# Mutating an antibody Fv against a DUF465 protein

The target is a DUF465 domain-containing protein from Gammaproteobacteria: MLGENHLLTTDFPEFKEMIQTLCEQDNQFKQENSRYSLLDKEIRELELSNTPISDDEMHKLKHDRSVLKDALYARLKQMPA

The starting Fv, numbered sequentially along each chain, is: VH: EVQLLESGGGLVQPGGSLRLSCAASGFTISFLDMSWVRQAPGKGLEWVSAISDGGGSTYYADSVKGRFTISRDNSKNTLYLQMNSLRAEDTAVYYCAKINGASNYWGQGTLVTVSS VL: DIQMTQSPSSLSASVGDRVTITCRASQSVYAYLNWYQQKPGKAPKLLIYAAILLASGVPSRFSGSGSGTDFTLTISSLQPEDFATYYCQQSAGDPPYTFGQGTKVEIK

Predicted starting complex, target first:
């Protein structure tokens, strides 16, 4: 089953095995990845539904997603290959 | 303007039926999972039912299974709740809502009163 | 089903007080936890999503913390417009998307 790490493995295919390992072993990483996935899903739904959302509100959501993505990437880069 | 507008509530006798409608305007619900949430007078929020964006999956609280049917018509941008075999404990304001995730929309609610 | 239990059921506070409301899930909901504010006669309003992220247009005095099973909503300095009922709600996995029973915040 495509699980909670599907978005992150799409973003960083070179880290596919590490992402799976961290989601199994690191509760904080798993929860941050869940937030990243949730936020990405919501942004996509807003765009597909043509929901009239202000530029500032959409910018905040995309900024929040970007911060989560950067934190997850930083964690992945700390791990030995 | 984004709006969810419920209609179809009213007074009904126990054992009766009502069909609630929720018309969305200012946005398209066809890519969204949608829910019905109710609130009995003076009580808390209770999730009632949900339907997936394509309508392929429907979900019900145990308290309404077998009696309520959620449906959607994406071409009319509308969500429905068919309520059969109504009981006094079904008396509540019924909200149409998108409640899973960051974006969150609620209608104004429609009152259903089940009373002899 | 995942049960959501809020504490306290009600509280009295003064303007300027720090208010803390807790929510416990019967099993892990990871980060899929929302906080809502509801005033009488109105639909609920989203305050916090993904347990910790502030919804658009919500004042920064509101914050969320926690993950897994234990969550907290904090109002750092209570304002007159914050007297309301607060609900937590989980959306982990497939429905049901269960709500806590609510916490009524009243003026002291």
């Amino acid at each position: 089953m495509l699980g909670e790490n599907h978005l992150l493995t799409t973003d960083f295919p070179e880290f596919k095995e590490m992402i799976q390992t961290l989601c199994e072993q690191d509760n904080q990483f798993k929860q941050e990845n869940s937030r990243y996935s949730l936020l990405d899903k919501e942004i996509r739904e807003l765009e597909l539904s043509n929901t009239p959302i202000s530029d500032d509100e959409m910018h905040k959501l995309k900024h929040d997603r970007s911060v989560l993505k950067d934190a997850l990437y930083a964690r992945l880069k700390q791990m030995p290959a | 303007e984004v709006q969810l507008l419920e209609s179809g509530g009213g007074l009904v006798q126990p054992g009766g039926s009502l069909r609630l409608s929720c018309a969305a305007s200012g946005f398209t619900i066809s890519f969204l999972d949608m829910s019905w949430v109710r609130q009995a007078p003076g009580k808390g929020l209770e999730w009632v039912s949900a339907i997936s964006d394509g309508g392929g999956s429907t979900y019900y609280a145990d308290s309404v299974k077998g009696r309520f049917t959620i449906s959607r018509d994406n071409s009319k941008n509308t969500l429905y709740l068919q309520m059969n075999s109504l009981r006094a404990e079904d008396t509540a304001v019924y909200y149409c809502a998108k409640i899973n995730g960051a974006s969150n929309y609620w209608g104004q609610g429609t009152l259903v009163t089940v009373s002899s | 089903d995942i049960q959501m239990t809020q504490s306290p059921s009600s509280l009295s506070a003064s303007v300027g007080d720090r208010v803390t409301i807790t929510c416990r899930a019967s099993q892990s909901v990871y980060a899929y936890l929302n906080w809502y504010q509801q005033k009488p006669g109105k639909a609920p309003k989203l305050l916090i999503y993904a347990a910790i992220l502030l919804a658009s247009g919500v004042p920064s005095r509101f914050s969320g913390s926690g993950s897994g099973t234990d969550f907290t909503l904090t109002i750092s300095s209570l304002q007159p417009e914050d007297f309301a009922t607060y609900y937590c709600q989980q959306s982990a996995g497939d429905p049901p998307y269960t709500f806590g029973q609510g916490t009524k915040v009243e003026i002291k």

All structures and binding outcomes here are computer predictions rather than measurements.

## Round 1

Predicted affinity decreases with H:D33Y (H: and L: mark the binder's heavy and light chains; target residues have no prefix). This CDR-H1 aspartate only grazes K41, and the variant cannot be placed reliably on the target. Losing a negative charge near a lysine may be the cost. The starting design remains the parent, the best design so far.

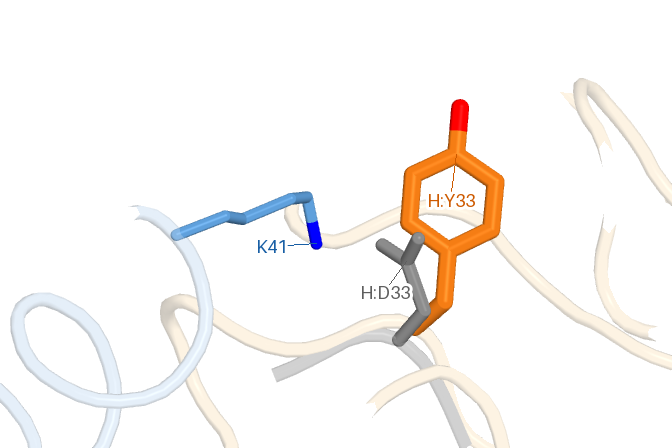
H:D33Y near K41, overlaid on the parent's pose, with the old side chain gray, the new one orange and target residues blue. Each close-up shows one of several predicted models, with close polar atoms joined by dashes; the text goes by what most predictions agree on, which may be fewer bonds.

## Round 2

With H:F27Q, H:F31E and L:L53F together, computed binding goes down. In the parent's CDR-H1, H:F27 rests against T51 and H:F31 against L48, while L:L53 in CDR-L2 just reaches L68. Two aromatic rings give way to polar groups, but without a dependable structure the loss cannot be traced to any one mutation.

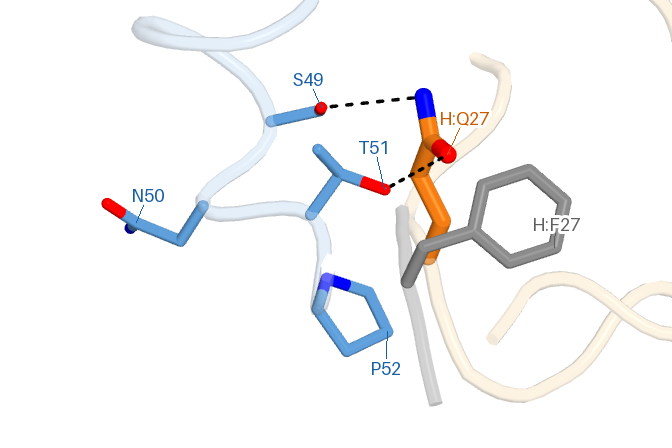
H:F27Q beside S49, N50, T51 and P52.

## Round 3

L:A51G is predicted to be harmless, though no improvement, so the parent stays. This CDR-L2 alanine brushes R35, and glycine makes no lasting contact. The methyl group apparently contributes little.

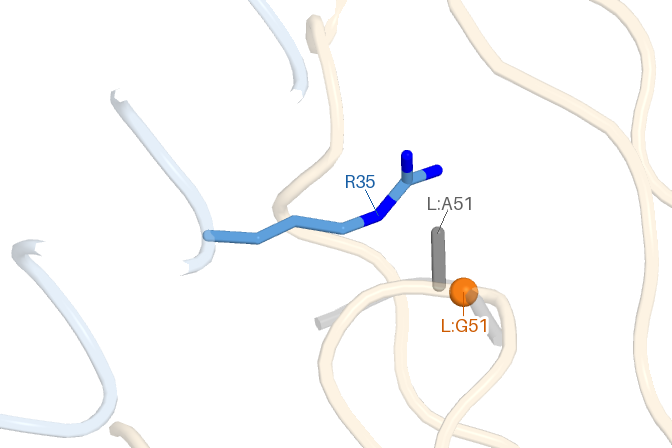
L:A51G next to R35.

## Round 4

The combination of H:F31D, H:A102L and L:L54R is predicted to be harmful. In the parent, H:F31 meets L48, H:A102 in CDR-H3 lies against E42, and L:L54 has a backbone hydrogen bond to K60. The variant's placement is uncertain, so either new charge or the bulkier leucine could be responsible.

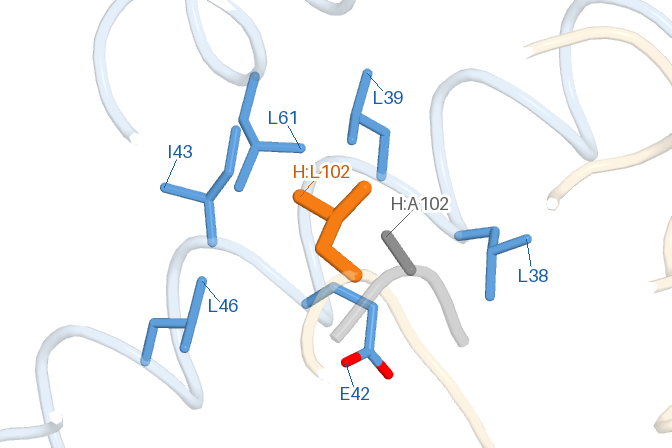
H:A102L overlaid on the parent's pose, near L38, L39, E42, L46 and L61.

## Round 5

H:A102V alone decreases predicted affinity. Alanine sits against E42, and no reliable arrangement emerges for valine. Since the variant carrying leucine here also loses, the site may have room only for a small side chain.

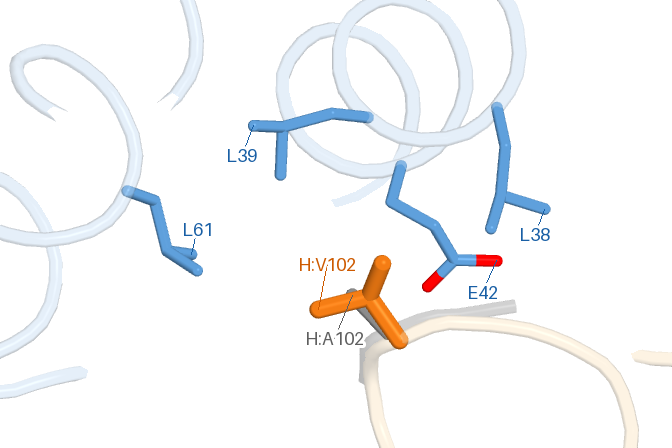
H:A102V among L38, L39, E42 and L61.

## Round 6

H:T28E with H:N100S leaves computed binding about level, and neither is kept. H:T28 contacts S49 and shares a backbone-to-backbone hydrogen bond with it, while H:N100 in CDR-H3 skims E42. The variant's structure is too uncertain for contacts to explain this tolerance.

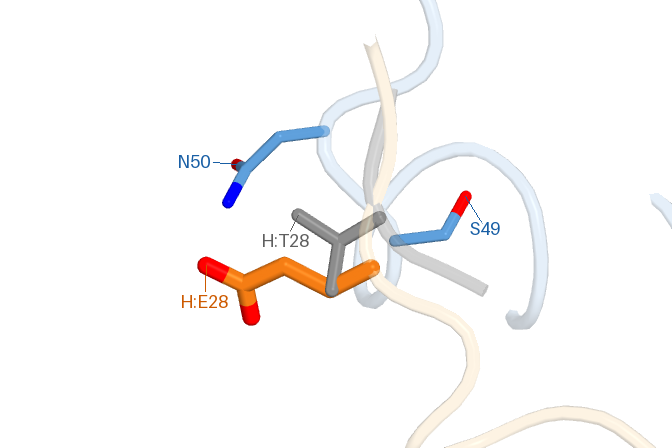
H:T28E beside S49 and N50.

## Round 7

Computed binding goes down with L:A31W. The CDR-L1 alanine nestles against R35. Tryptophan's large ring system may not fit there, although no trustworthy structure is available to show a clash.

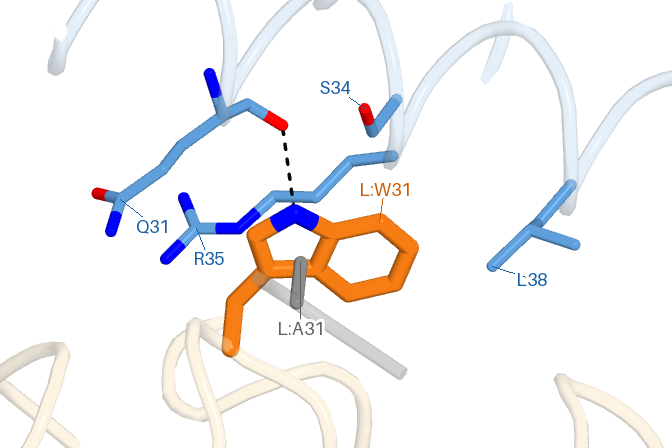
L:A31W with Q31, S34, R35 and L38.

## Round 8

Pairing L:Y32F with L:Y49Q decreases predicted affinity. L:Y32 in CDR-L1 covers S34 and L38, and the framework residue L:Y49 lies against L39 and hydrogen-bonds to D64. One mutation removes a hydroxyl and the other an aromatic ring. Either could matter, and the new contacts are unresolved.

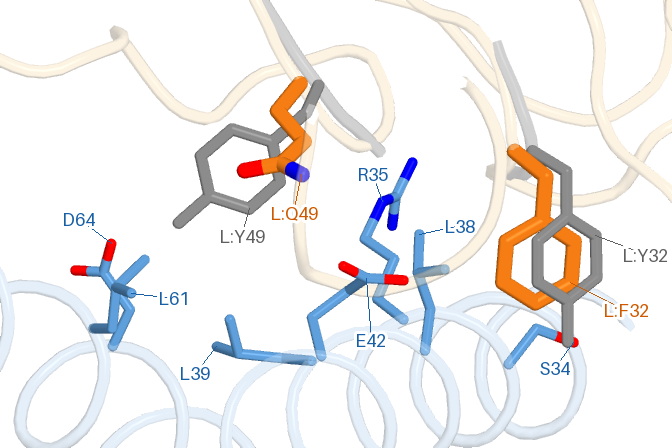
L:Y32F and L:Y49Q overlaid on the parent's pose, near S34, L38, L39 and D64.

## Round 9

H:S103D is predicted to be harmful. The CDR-H3 serine makes a backbone hydrogen bond to E42 and touches L46. The variant cannot be positioned with confidence, but a carboxylate would plausibly be repelled by the glutamate and poorly solvated beside the leucine.

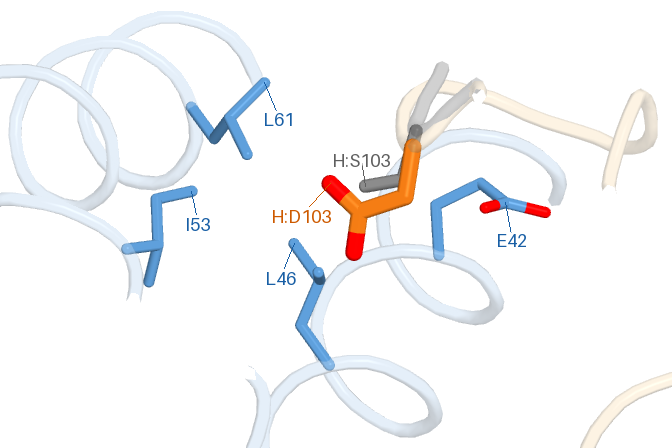
H:S103D overlaid on the parent's pose, among E42, L46, I53 and L61.

## Round 10

Predicted affinity is essentially unchanged by H:G101S, L:I52V and L:S56G. In CDR-H3, H:G101 hardly reaches L38 and E42, whereas serine contacts E42 and hydrogen-bonds to it. In CDR-L2, L:V52 preserves the packing against R35, but L:G56 gives up the E57 contact and merely brushes K60. H:F31 also loses L48. Gains and losses may cancel, and the starting design remains the parent.

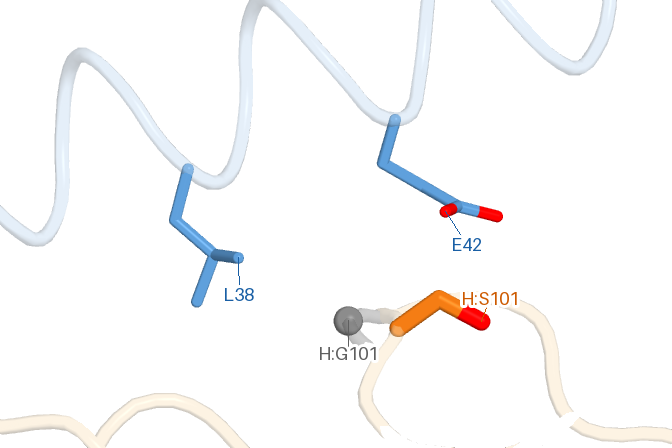
H:G101S beside L38 and E42.

## Round 11

When H:T28I, L:Y32F and L:A50S are combined, computed binding goes down. All three alter contact positions: H:T28 at S49, L:Y32 at S34 and L38, and L:A50, which both touches R35 and makes a backbone hydrogen bond to it. No dependable structure shows what replaces these contacts. L:Y32F has now appeared in two losing variants, but never alone.

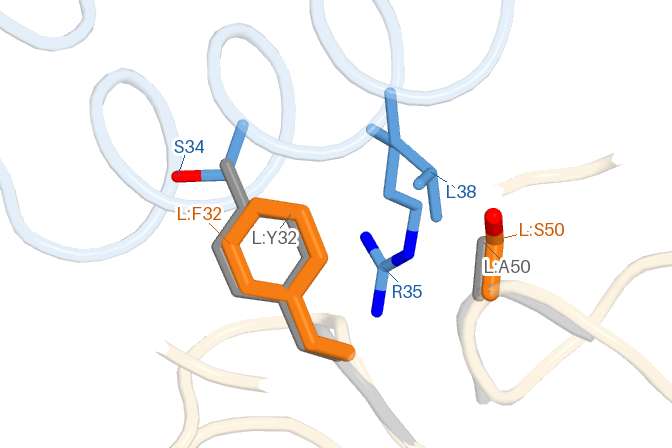
L:Y32F and L:A50S overlaid on the parent's pose, with S34, R35 and L38.

## Round 12

With H:S103V, predicted affinity increases greatly, and this variant becomes the parent. Valine keeps both the backbone hydrogen bond to E42 and the contact with L46. Elsewhere, H:A102 gains its own backbone hydrogen bond to E42, L:Y49 now meets L38, and L:L53 settles against R35.

A backbone bond does not need serine's hydroxyl, and a nonpolar side chain is a better partner for leucine. Valine's branching may also steady CDR-H3, which could explain why the gains extend to the light chain.

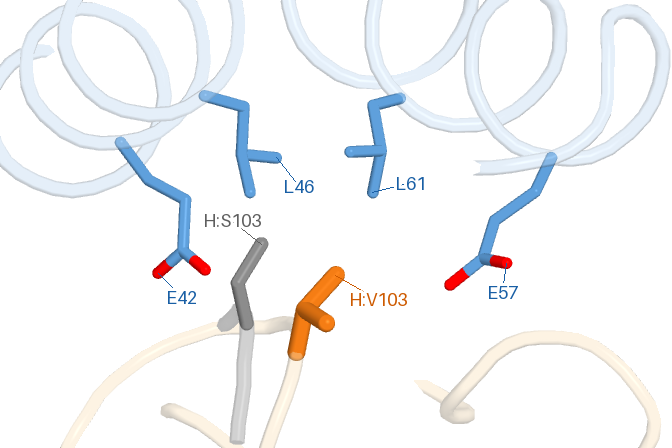
H:S103V among E42, L46, E57 and L61.

## Round 13

H:D33I is predicted to be harmful. Aspartate's marginal contact with K41 disappears, as do the contacts just gained by H:A102, L:Y49 and L:L53. Both tyrosine and isoleucine lose here, suggesting that the aspartate helps through its charge or by supporting the neighboring loops.

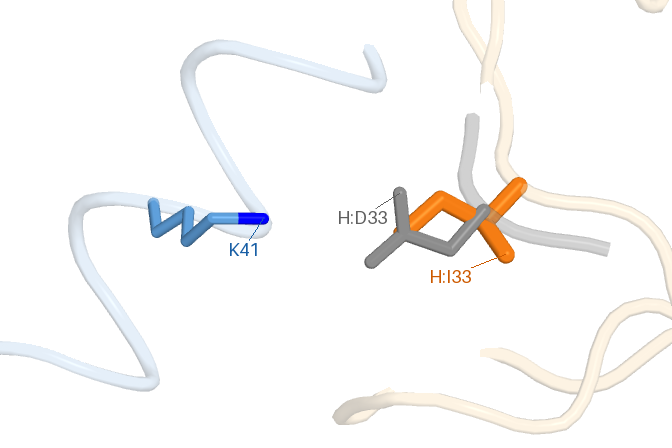
H:D33I near K41.

## Round 14

Predicted affinity decreases with H:F27Q plus H:G101Y. Tyrosine packs against E42, which glycine only skims, and L:Y30 picks up Q31. However, glutamine retains little of the ring's contact with T51, H:V2 leaves P52, and H:T28 loses both its packing and its hydrogen bond with S49. Loosening this edge may outweigh the gains, though neither mutation is tested alone.

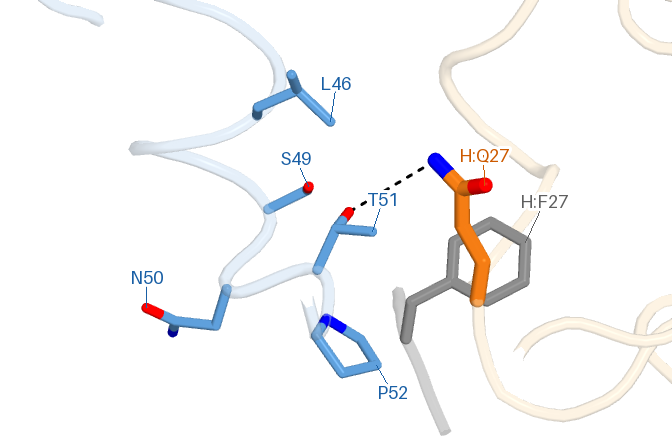
H:F27Q with L46, S49, N50, T51 and P52.

## Round 15

H:V103N sends computed binding down, so valine stays. Asparagine touches E42 and L46 but lacks the backbone hydrogen bond to E42, and L:L53 comes away from R35. A salt bridge gained between H:K98 and E45 does not compensate. Valine now outperforms serine, aspartate and asparagine, consistent with a site that prefers a nonpolar side chain.

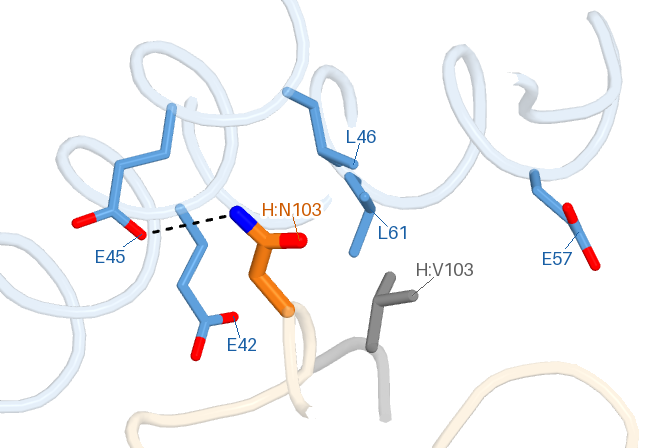
H:V103N among E42, E45, L46, E57 and L61.

## Round 16

H:G26L and H:L32H, both in CDR-H1, are together predicted to be helpful and pass into the new parent. Glycine scarcely reaches N50 and P52, whereas leucine lays a nonpolar surface against the P52 ring. Histidine shifts the contact at H:32 from S49 to E45, where a polar ring may suit the acidic surroundings.

H:F31 gains S49 and H:V103 adds packing against E42. The apparent costs are that H:F27 leaves T51, H:T28 loses its S49 contacts, and H:D53 comes close to the like-charged E45. The net benefit cannot be divided between the two mutations.

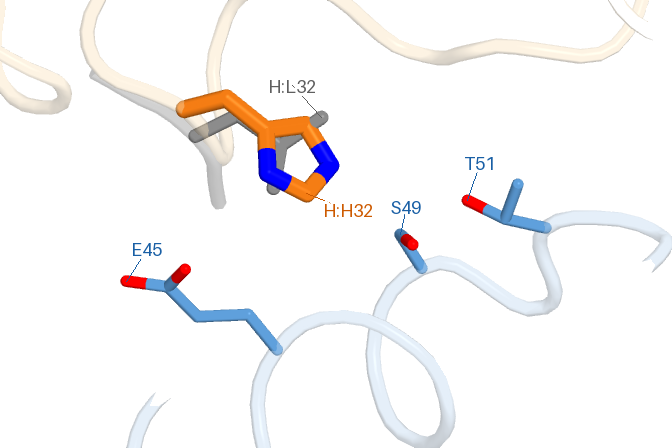
H:L32H beside E45, S49 and T51.

## Round 17

Computed binding holds roughly steady with H:F31D, which is not carried forward. Phenylalanine lies across L48 and S49, while aspartate only grazes S49. The ring's packing seems dispensable in this parent, so a visible contact need not be an important one.

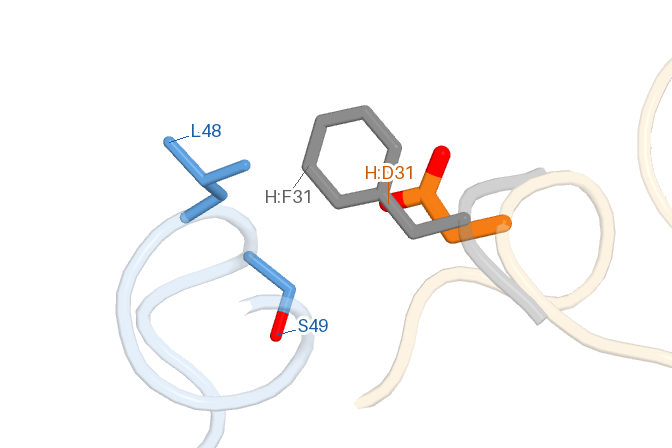
H:F31D next to L48 and S49.

## Round 18

L:Y30D, L:Y32R and L:Y97H together increase predicted affinity, and all three are kept. In CDR-L1, L:D30 forms a salt bridge with K30, against which tyrosine only packs. L:R32 preserves the hydrogen bond to S34 and the contact with L38, as befits a long aliphatic stem with a polar tip, but gives up packing against M1 and S34.

In CDR-L3, L:H97 drops a faint contact with M1, and elsewhere L:A31 leaves R35. The salt bridge is a plausible source of the gain, but no variant isolates it.

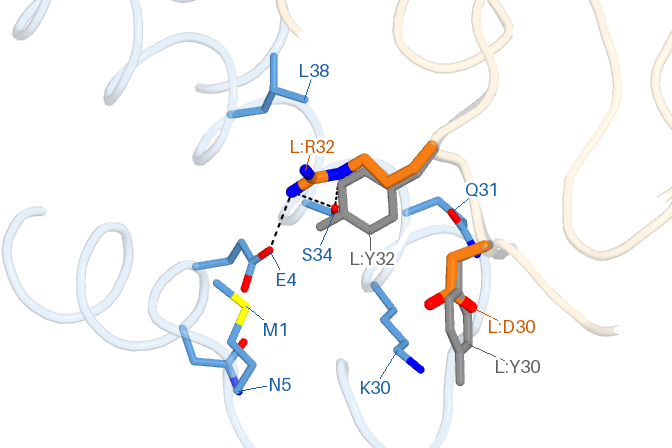
L:Y32R and L:Y30D near M1, K30, Q31, S34 and L38.

## The final design

The best design overall comes from round 18 and is predicted to bind far better than the start. It carries H:G26L, H:L32H, H:S103V, L:Y30D, L:Y32R and L:Y97H.

Its sequence is: VH: EVQLLESGGGLVQPGGSLRLSCAASLFTISFHDMSWVRQAPGKGLEWVSAISDGGGSTYYADSVKGRFTISRDNSKNTLYLQMNSLRAEDTAVYYCAKINGAVNYWGQGTLVTVSS VL: DIQMTQSPSSLSASVGDRVTITCRASQSVDARLNWYQQKPGKAPKLLIYAAILLASGVPSRFSGSGSGTDFTLTISSLQPEDFATYYCQQSAGDPPHTFGQGTKVEIK

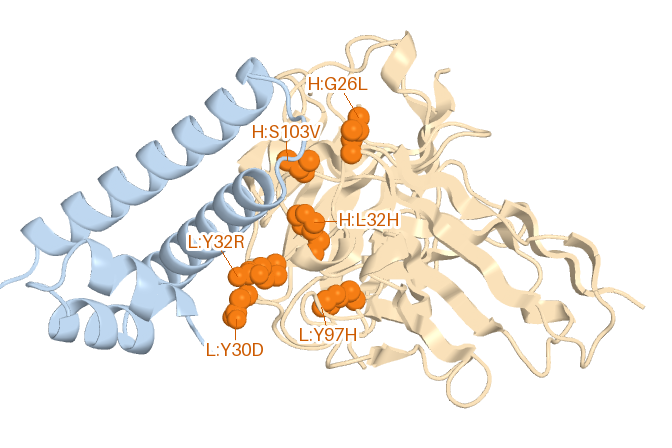
The whole final complex, with the target pale blue, the binder pale orange and side chains that differ from the start as orange spheres.

## What this target wants from a binder

The predictions favor a CDR-H3 built around E42, with a salt bridge from H:K98 and backbone hydrogen bonds from H:A102 and H:V103. The clearest preferences are a small side chain at H:102 and a compact nonpolar one at H:103, near L46 and L61.

On the light chain, they favor a combination with an acid at H:-opposite position L:30 facing K30, and a residue at L:32 that can hydrogen-bond to S34 while covering L38. L:Y49 spans L38, L39 and D64, and CDR-L2 gathers around R35. At the heavy-chain edge, they favor leucine at H:26 against P52 together with histidine at H:32 against E45. Both the L:30/L:32 and H:26/H:32 preferences rest on grouped mutations.

The predictions argue against added bulk at H:102, tryptophan at L:31, polar or acidic side chains at H:103, and large hydrophobic replacements for H:D33, even though that aspartate hardly touches the target.